A binder for this ParB/Sulfiredoxin domain-containing protein from Thermofilum faced a mixed chemical problem: the site set aromatic and aliphatic side chains, which favor burial, beside lysines and an arginine, which need water or polar partners.

Target sequence: MRGYWLQSKNNIELCAISELRPHEECEQDRLMTLLASIVKDGVLKKPIAVDKGTRVILDGHHRFEALKCLGCRYIPCIMFNYKSPLILVKSFGDGKNIPKEQVLKAGLSGKLFPPKTTKHLVFTWKGLVHISRFEPDINIELELLR

Starting minibinder, 63 residues: NNLTEAQEDAIVDSLAKFARANRGNLLAKRIIKRTVGILFGEEAAEEYEAVEAEFDGEPDDDQ

The two are predicted to dock like this:
């Protein structure tokens, strides 16, 4: 893998949940709803987005926590290079850019941001798009993630 | 040459507005790629070009 932040479905890694670092708290009602859906479906529909260098989670905190609650050992991840100038982080609150160092500090220290703090965007020729547009439907069975 | 993250973000915000205003314009796309190459290096320009292929639709979250 070239270490580039923009991954196709072909570059999905299974990462140990124990090695990943969330930077933001989950909303509990959304987490419970997602957990019930995953149990019913028996699959995780999409990989999460992670910084390759630090293993800090960029997107997919609810999916991460849901699989952790289910006792899974692994989660499929798409790796990004968070140092890329093509990735921007904006505040949900005021729309201002957030320094990436603050996000990494939250993930590395375990002192998480409140829910709905950060919005991760990727610069494309169409403008800024949410990083989740790079998370393909993979529908991986939970049994493979144990 | 030694841009801060804040300067890079401001530049990318401006380029994103230009890209949005000029969707479908191949000349504008080439201008943006060249600008990314001058400012952030050729590797960044190639990354920018490589990731655009699947996003001809609209963004989900911003409307």
């Amino acid at each position: 893998m070239r270490g580039y932040w923009l991954q196709s479905k072909n570059n999905i890694e299974l990462c140990a949940i124990s090695e990943l670092r969330p930077h933001e708290e989950c909303e509990q009602d959304r987490l419970m709803t997602l957990l019930a859906s995953i149990v019913k479906d028996g699959v995780l529909k999409k990989p999460i987005a992670v910084d390759k260098g630090t293993r800090v989670i960029l997107d997919g905190h609810h999916r991460f926590e849901a699989l952790k609650c289910l006792g899974c050992r692994y989660i499929p991840c798409i790796m990004f290079n968070y140092k890329s100038p093509l990735i921007l982080v904006k505040s949900f609150g005021d729309g201002k850019n957030i320094p990436k160092e603050q996000v990494l500090k939250a993930g590395l220290s375990g002192k998480l941001f409140p829910p709905k703090t950060t919005k991760h965007l990727v610069f494309t020729w169409k403008g800024l798009v949410h990083i989740s547009r790079f998370e393909p439907d993979i529908n991986i069975e939970l049994e493979l993630l144990r | 040459n030694n841009l801060t993250e804040a300067q890079e973000d401001a530049i990318v915000d401006s380029l994103a507005k230009f890209a949005r205003a000029n969707r479908g314009n191949l000349l504008a796309k080439r201008i943006i790629k060249r600008t990314v190459g001058i400012l952030f290096g050729e590797e960044a320009a190639e990354e920018y070009e490589a990731v655009e292929a699947e996003f001809d639709g609209e963004p989900d979250d911003d409307q």

The binder's first helix lay against target L88, N97 and F123, its second reached P85, F123 and W125, and its third extended to R133 and F134. All structures and binding changes were computed, and none was confirmed by experiment. Each candidate was made from the parent sequence, the best design so far, and displaced it only if predicted to bind better.

## Candidate 1: E8W+A16M+E47V

Checked in silico, E8W+A16M+E47V looked like a downgrade. Binder A16 had rested against target F123 and L128, binder E47 against target Y4 and W5, and binder E8 had grazed target P85. The variant could not be placed reliably, and no single replacement could be blamed.

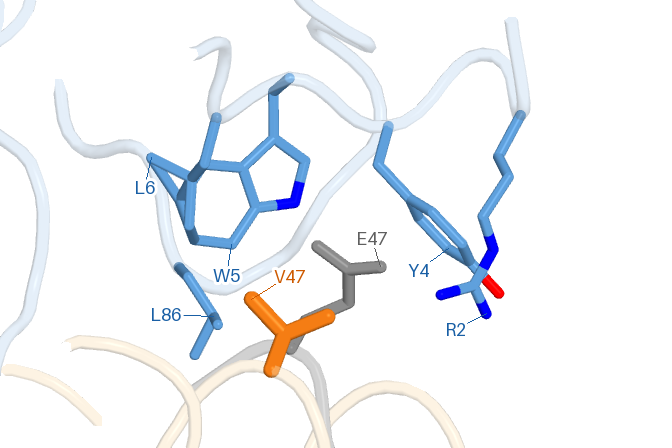
E47V overlaid on the parent pose near target Y4 and W5, with the old side chain gray, the new one orange and target residues blue. Here and below, any dashes link polar atoms that lie close in one sampled model; the text counts only contacts that most of the models share.

## Candidate 2: G57Y

For G57Y, predicted affinity was similar to that of the parent sequence. This loop glycine had only brushed target R133, and tyrosine found no lasting partner, so the added ring apparently contributed little. Binder E43 lost its contact with target Y4.

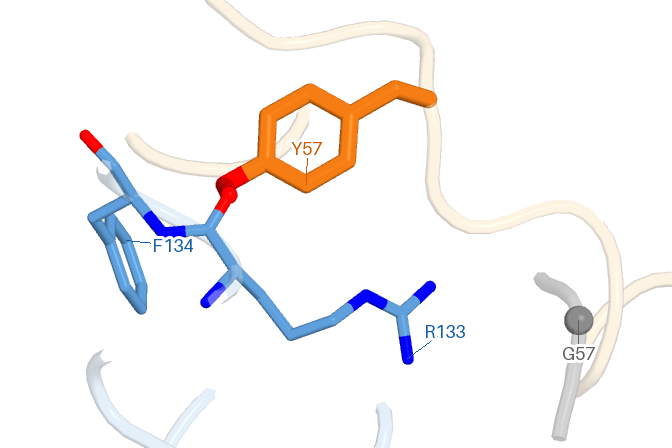
G57Y near target R133 and F134, with the old binder overlaid on the new pose.

## Candidate 3: L15I

The L15I replacement seemed to hurt modelled binding. Both side chains met target F123 from the first helix, but the binder shifted. Isoleucine branches closer to the backbone, which may have suited the helix or the fit against that ring less well.

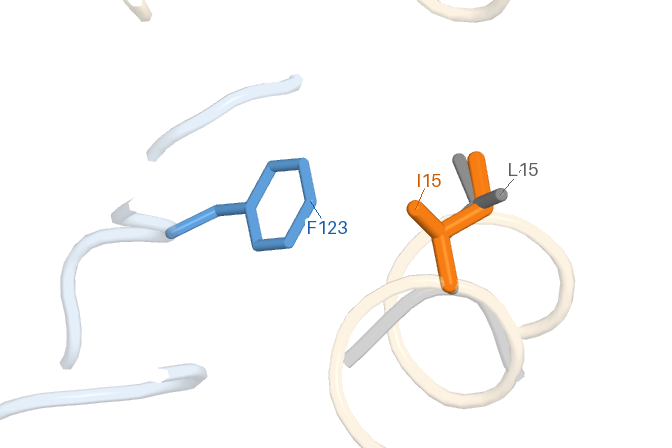
L15I beside target F123.

## Candidate 4: V12A

V12A led to a predicted affinity loss. On the first helix, valine had nestled against target L88 and F123, whereas alanine gave no dependable binding arrangement. Removing two methyl groups probably left this hydrophobic patch underfilled.

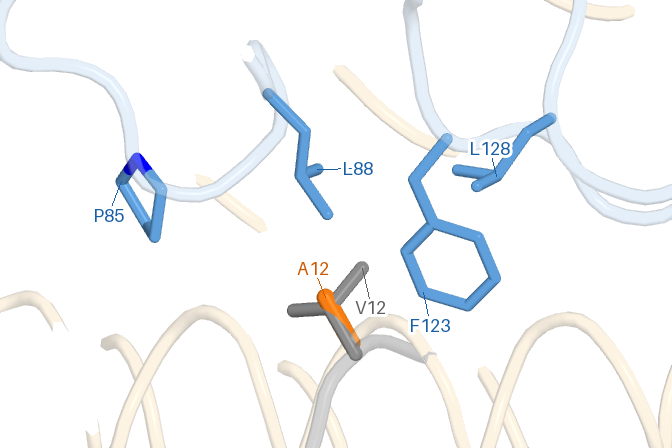
V12A near target L88 and F123.

## Candidate 5: E43W

With E43W, the complex was expected to be about as stable as before. This third-helix position exchanged contact with target Y4 for W5, while binder F55 lost target F134. The large indole appeared to redistribute packing without a net benefit.

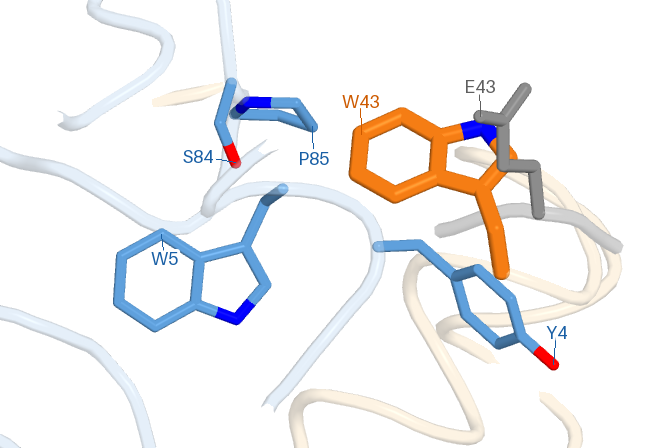
E43W near target Y4 and W5.

## Candidate 6: A16G

Binding was predicted to be poorer after A16G. Alanine had sat against target F123 and L128, and the glycine variant had no well-defined placement. Glycine removes the methyl group and makes a helix more flexible, and either effect could have mattered.

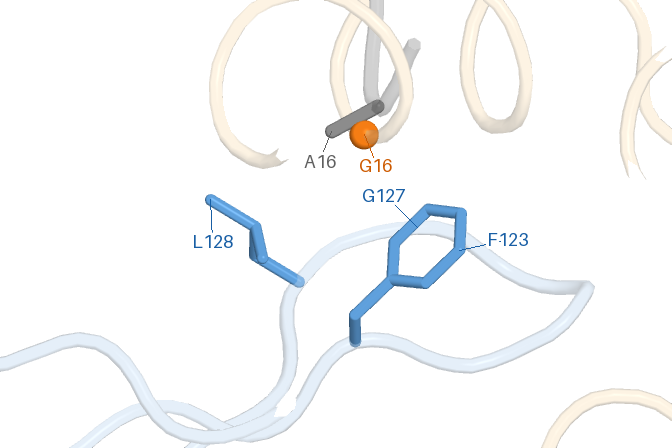
A16G beside target F123, G127 and L128.

## Candidate 7: A16G+R23L+D62S

In the computed comparison, A16G+R23L+D62S looked like a step down. Besides removing the alanine again, it altered binder loop residues R23 and D62, which had skimmed target K126 and K119, respectively. The new contacts were uncertain. Since A16G had been unfavorable alone, it may have accounted for the loss.

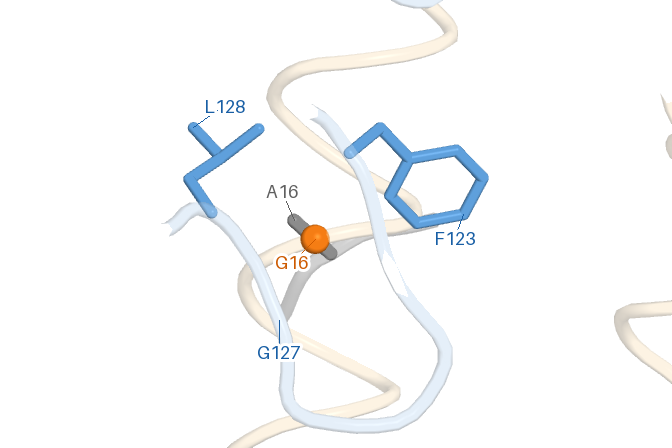
A16G, from the triple replacement, near target F123, G127 and L128.

## Candidate 8: V51F

Predicted affinity was far higher for V51F than for the parent sequence. From the third helix, valine had reached only target F134; phenylalanine engaged F80, L86, V122 and F134, probably filling a hydrophobic hollow too deep for the smaller side chain.

The binder also resettled. Its E47 gained a hydrogen bond to target S84, its E54 met target F134, and its E58 formed a salt bridge with target K126, while some packing against target Y4, W5 and W125 disappeared. V51F was carried forward in the new parent sequence.

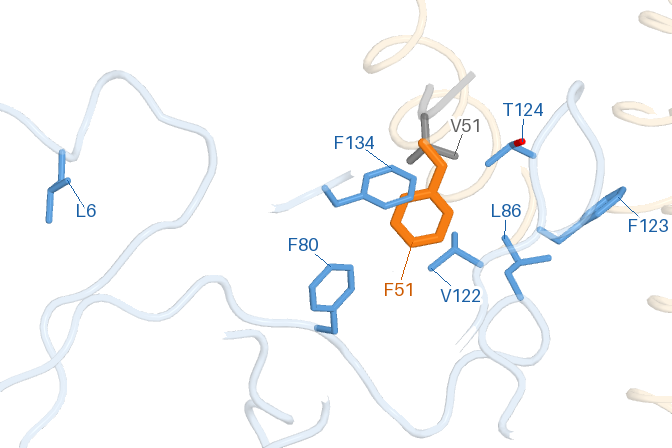
V51F among target F80, L86, V122 and F134.

## Candidate 9: D13T+Y48W+E54D

D13T+Y48W+E54D appeared to weaken computed binding. Binder D13 had made a salt bridge with target K90 and a hydrogen bond to target N97, and threonine kept neither. On the third helix, W48 added packing against target W125, and D54 paired with target K126 and R133. The binder shifted, and losses along its first helix may have outweighed these gains.

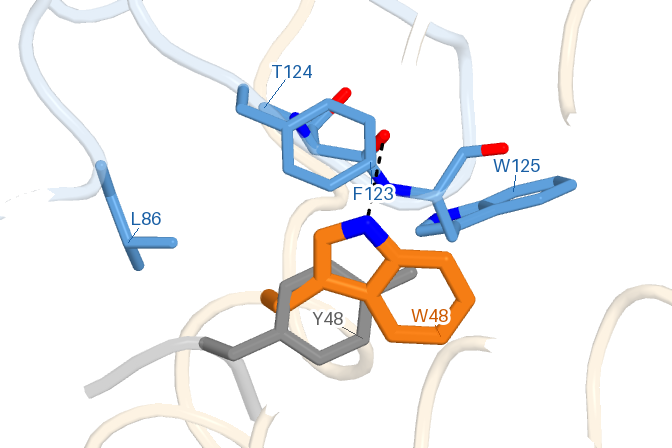
Y48W beside target F123, T124 and W125.

## Candidate 10: D9L

D9L brought a large predicted affinity loss. Leucine touched target L88 and N97 just as aspartate had, but binder E5 lost its packing with target P99, and binder D13 its hydrogen bond to N97. A small polar residue here may have helped its neighbors on the first helix stay seated.

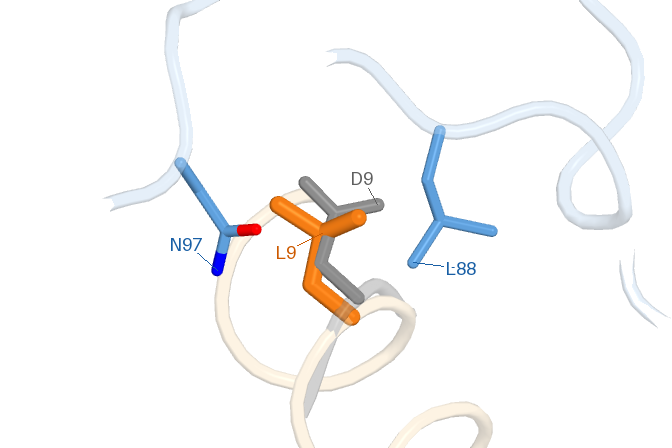
D9L beside target L88 and N97.

## Candidate 11: R23P+K29R+Y48F

Once the binder acquired R23P+K29R+Y48F, the modelled complex was less stable. Binder R23 and Y48 had hydrogen-bonded to the target backbone at K126 and W125, respectively. Proline and phenylalanine lack those side-chain donors, although F48 retained aromatic packing and R29, like the lysine, lay against target W125. The binder moved and its E58 lost its salt bridges, so missing polar contacts plausibly contributed.

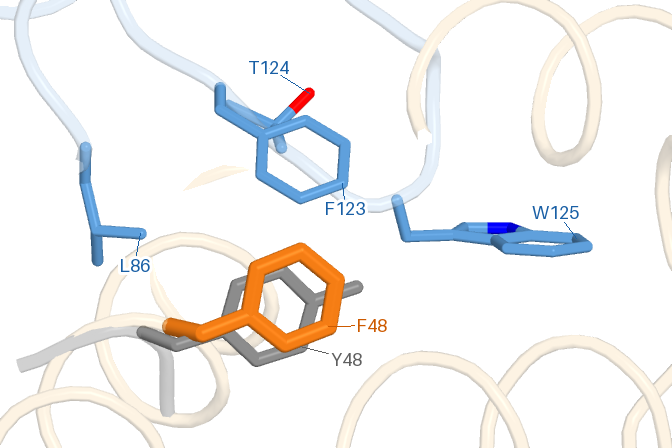
Y48F beside target F123, T124 and W125.

## Candidate 12: D9N+Y48W+F51Y

With D9N+Y48W+F51Y, binding was predicted to be comparable. Binder Y51 left target F80, L86 and V122 for the region around W125 and R133, keeping F134. Binder W48 hydrogen-bonded to the target backbone at T124 and W125, while binder N9 kept target N97 but released L88. The new loop contacts may have compensated for leaving the hollow, and the parent sequence stayed unchanged.

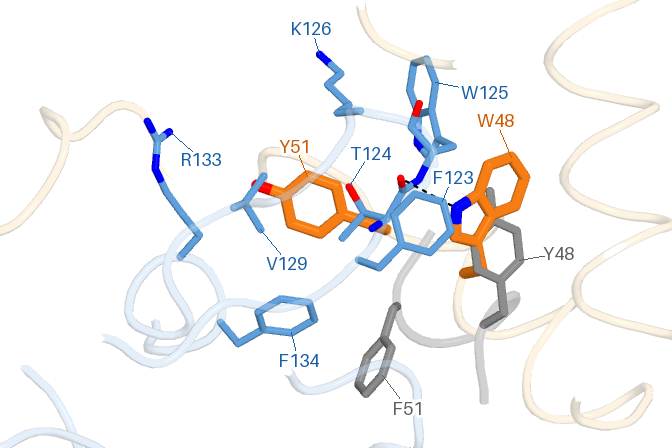
F51Y+Y48W near target T124, W125, R133 and F134.

## Candidate 13: E5G+E8D+F51K

In silico, E5G+E8D+F51K looked like a major downgrade. Binder E5 had engaged target P99 and K100, and binder E8 target P85; neither replacement held a stable contact. In the shifted complex, binder K51 abandoned target F80, L86 and V122, touching L6 and F134 and hydrogen-bonding to Q7. A charge probably suited the hollow poorly, but its cost could not be separated from the first-helix losses.

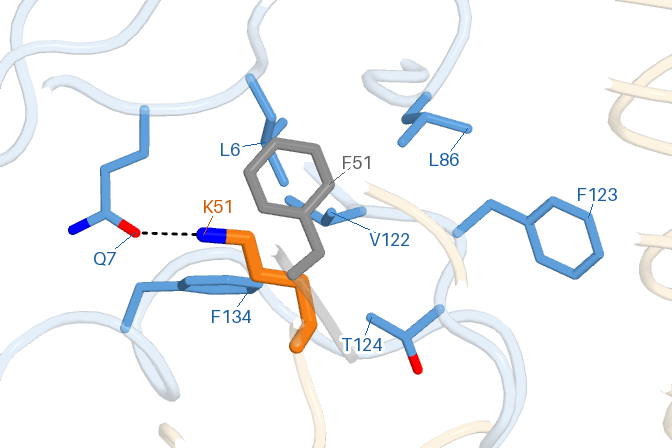
F51K near target L6, Q7 and F134.

## Candidate 14: A28S

Computed affinity was lower for A28S than for the parent sequence. Both residues leaned on target W125 from the second helix, so the contacts did not explain the result. A hydroxyl may simply have been costly to shield from water there.

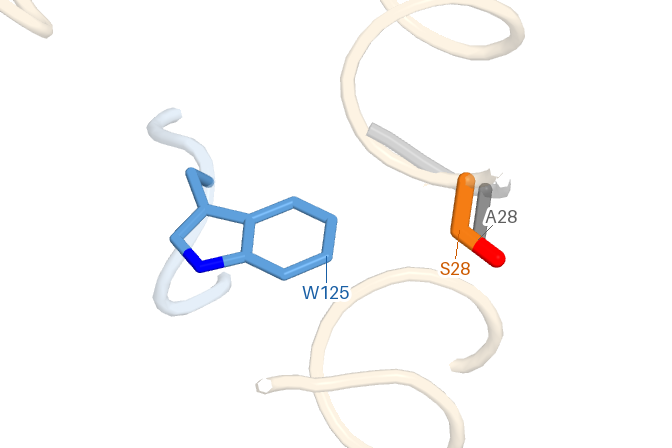
A28S beside target W125.

## Candidate 15: E54N

E54N seemed to do little to predicted binding. Asparagine preserved the third helix's contact with target F134, and binder Y48 gained packing against target W125. A negative charge at binder position 54 therefore appeared dispensable.

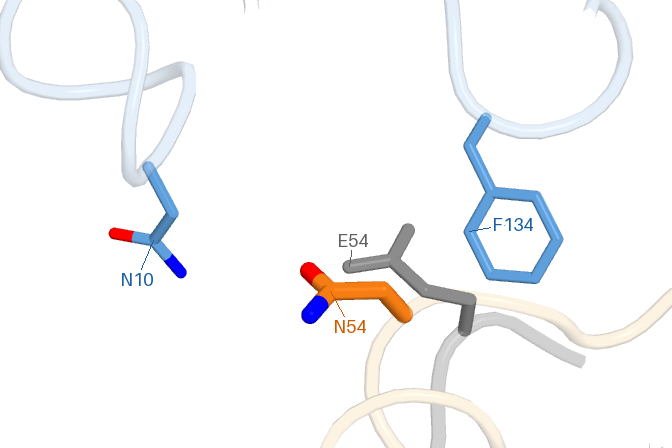
E54N near target N10 and F134.

## Candidate 16: V12E

V12E produced a steep loss of predicted affinity. Valine had covered target L88 and F123, and no trustworthy arrangement emerged with glutamate. Burying a carboxylate against those nonpolar side chains would probably strip away its water without supplying a partner.

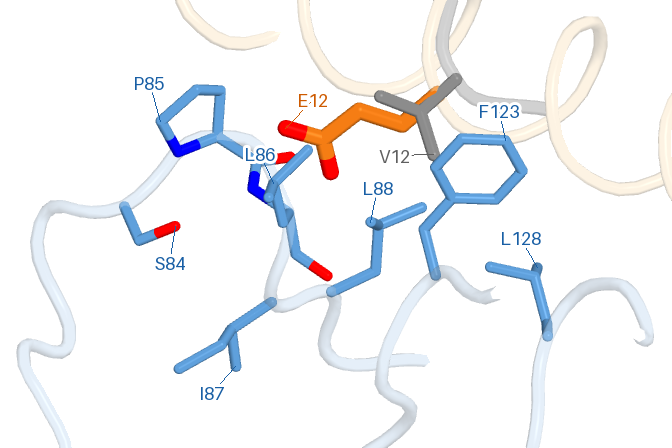
V12E overlaid on the parent pose near target L88 and F123.

## Candidate 17: V12Y

With V12Y, the complex was expected to be much less stable. Valine's fit against target L88 and F123 again gave way to an uncertain placement, perhaps because tyrosine was too bulky. Together with the alanine and glutamate results, this suggested a spot selective for both size and nonpolar character.

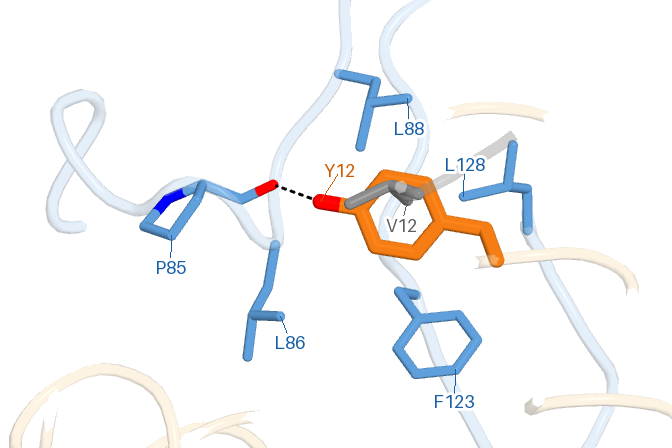
V12Y near target L88, F123 and L128.

## Candidate 18: E8R+A19S+D60E

Binding was predicted to be poorer after E8R+A19S+D60E. On the first helix, E8 had rested on target P85 and A19 on target W125, contacts their replacements scarcely maintained. In the binder's tail, E60 lost aspartate's faint contact with target W125 and K126. The binder shifted and shed polar links to that same target loop, though the responsible replacement remained unclear.

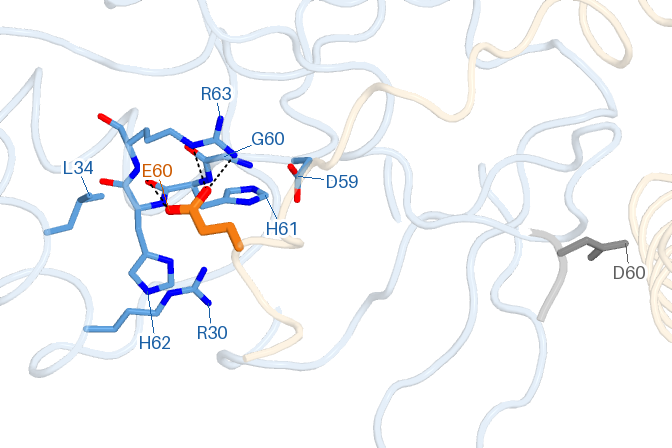
D60E with target R30, H62 and R63, the old binder overlaid on the new pose.

## Candidate 19: D9N+A44Y+E52S

Checked computationally, D9N+A44Y+E52S looked like an upgrade. On the third helix, A44 had hardly reached target P85 and L86, whereas tyrosine lay against S84 and P85. Binder E52 had only grazed target W125, whereas serine packed against it and hydrogen-bonded to its backbone. Binder N9 kept target N97 but lost L88.

Around target W125, binder Y48 and F55 gained packing, while Y48 lost its hydrogen bond and binder A19 its contact. A closer fit to both target loops plausibly explained the gain, but no replacement was tested alone. All three were carried forward.

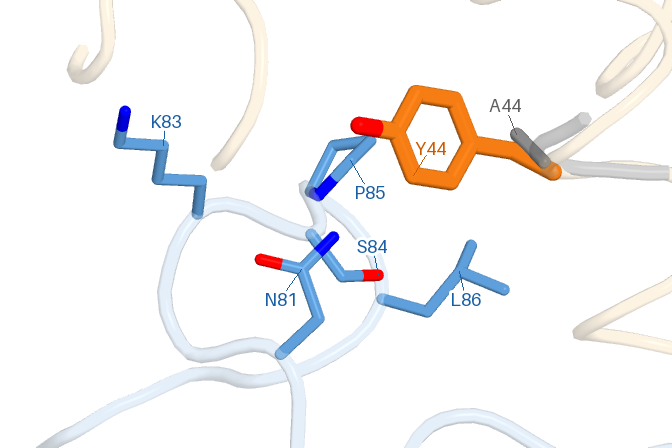
A44Y near target S84, P85 and L86.

## What the predictions favored

The best design overall carried D9N+A44Y+V51F+E52S. It was predicted to bind far better than the start, with a confidently modelled interface.

Final sequence: NNLTEAQENAIVDSLAKFARANRGNLLAKRIIKRTVGILFGEEYAEEYEAFSAEFDGEPDDDQ

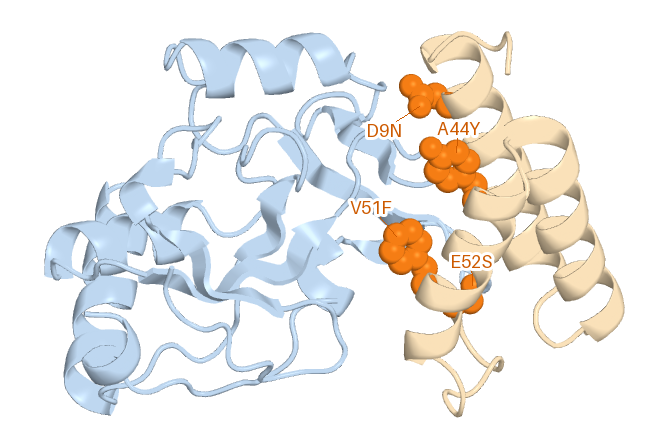
The final complex, with the target pale blue, the binder pale orange and side chains differing from the start as orange spheres.

The predictions favored a hydrophobic center with carefully sized side chains. The clearest preference was phenylalanine over valine at binder position 51, reaching target F80, L86, V122 and F134. Around target F123, they favored compact valine at binder position 12, leucine at 15 and alanine at 16, with another alanine at 28 against target W125.

Polar contacts surrounded this center: binder E5 met the backbone of target K100, binder D13 held target K90 and N97, and binder R23 and E58 engaged target K126. Position 9 accommodated aspartate or, in combinations, asparagine. Binder Y48 covered target F123 through W125, and binder Y44 and S52 were favored as a set with N9.

The predictions argued against alanine, glutamate or tyrosine at binder position 12, leucine at 9, isoleucine at 15, glycine at 16 and serine at 28. Lysine at 51 and threonine at 13 were suspect, though seen only in combinations. Extra aromatic bulk at 43 or 57 brought no predicted benefit, suggesting that a ring helped only where the target offered a matching surface.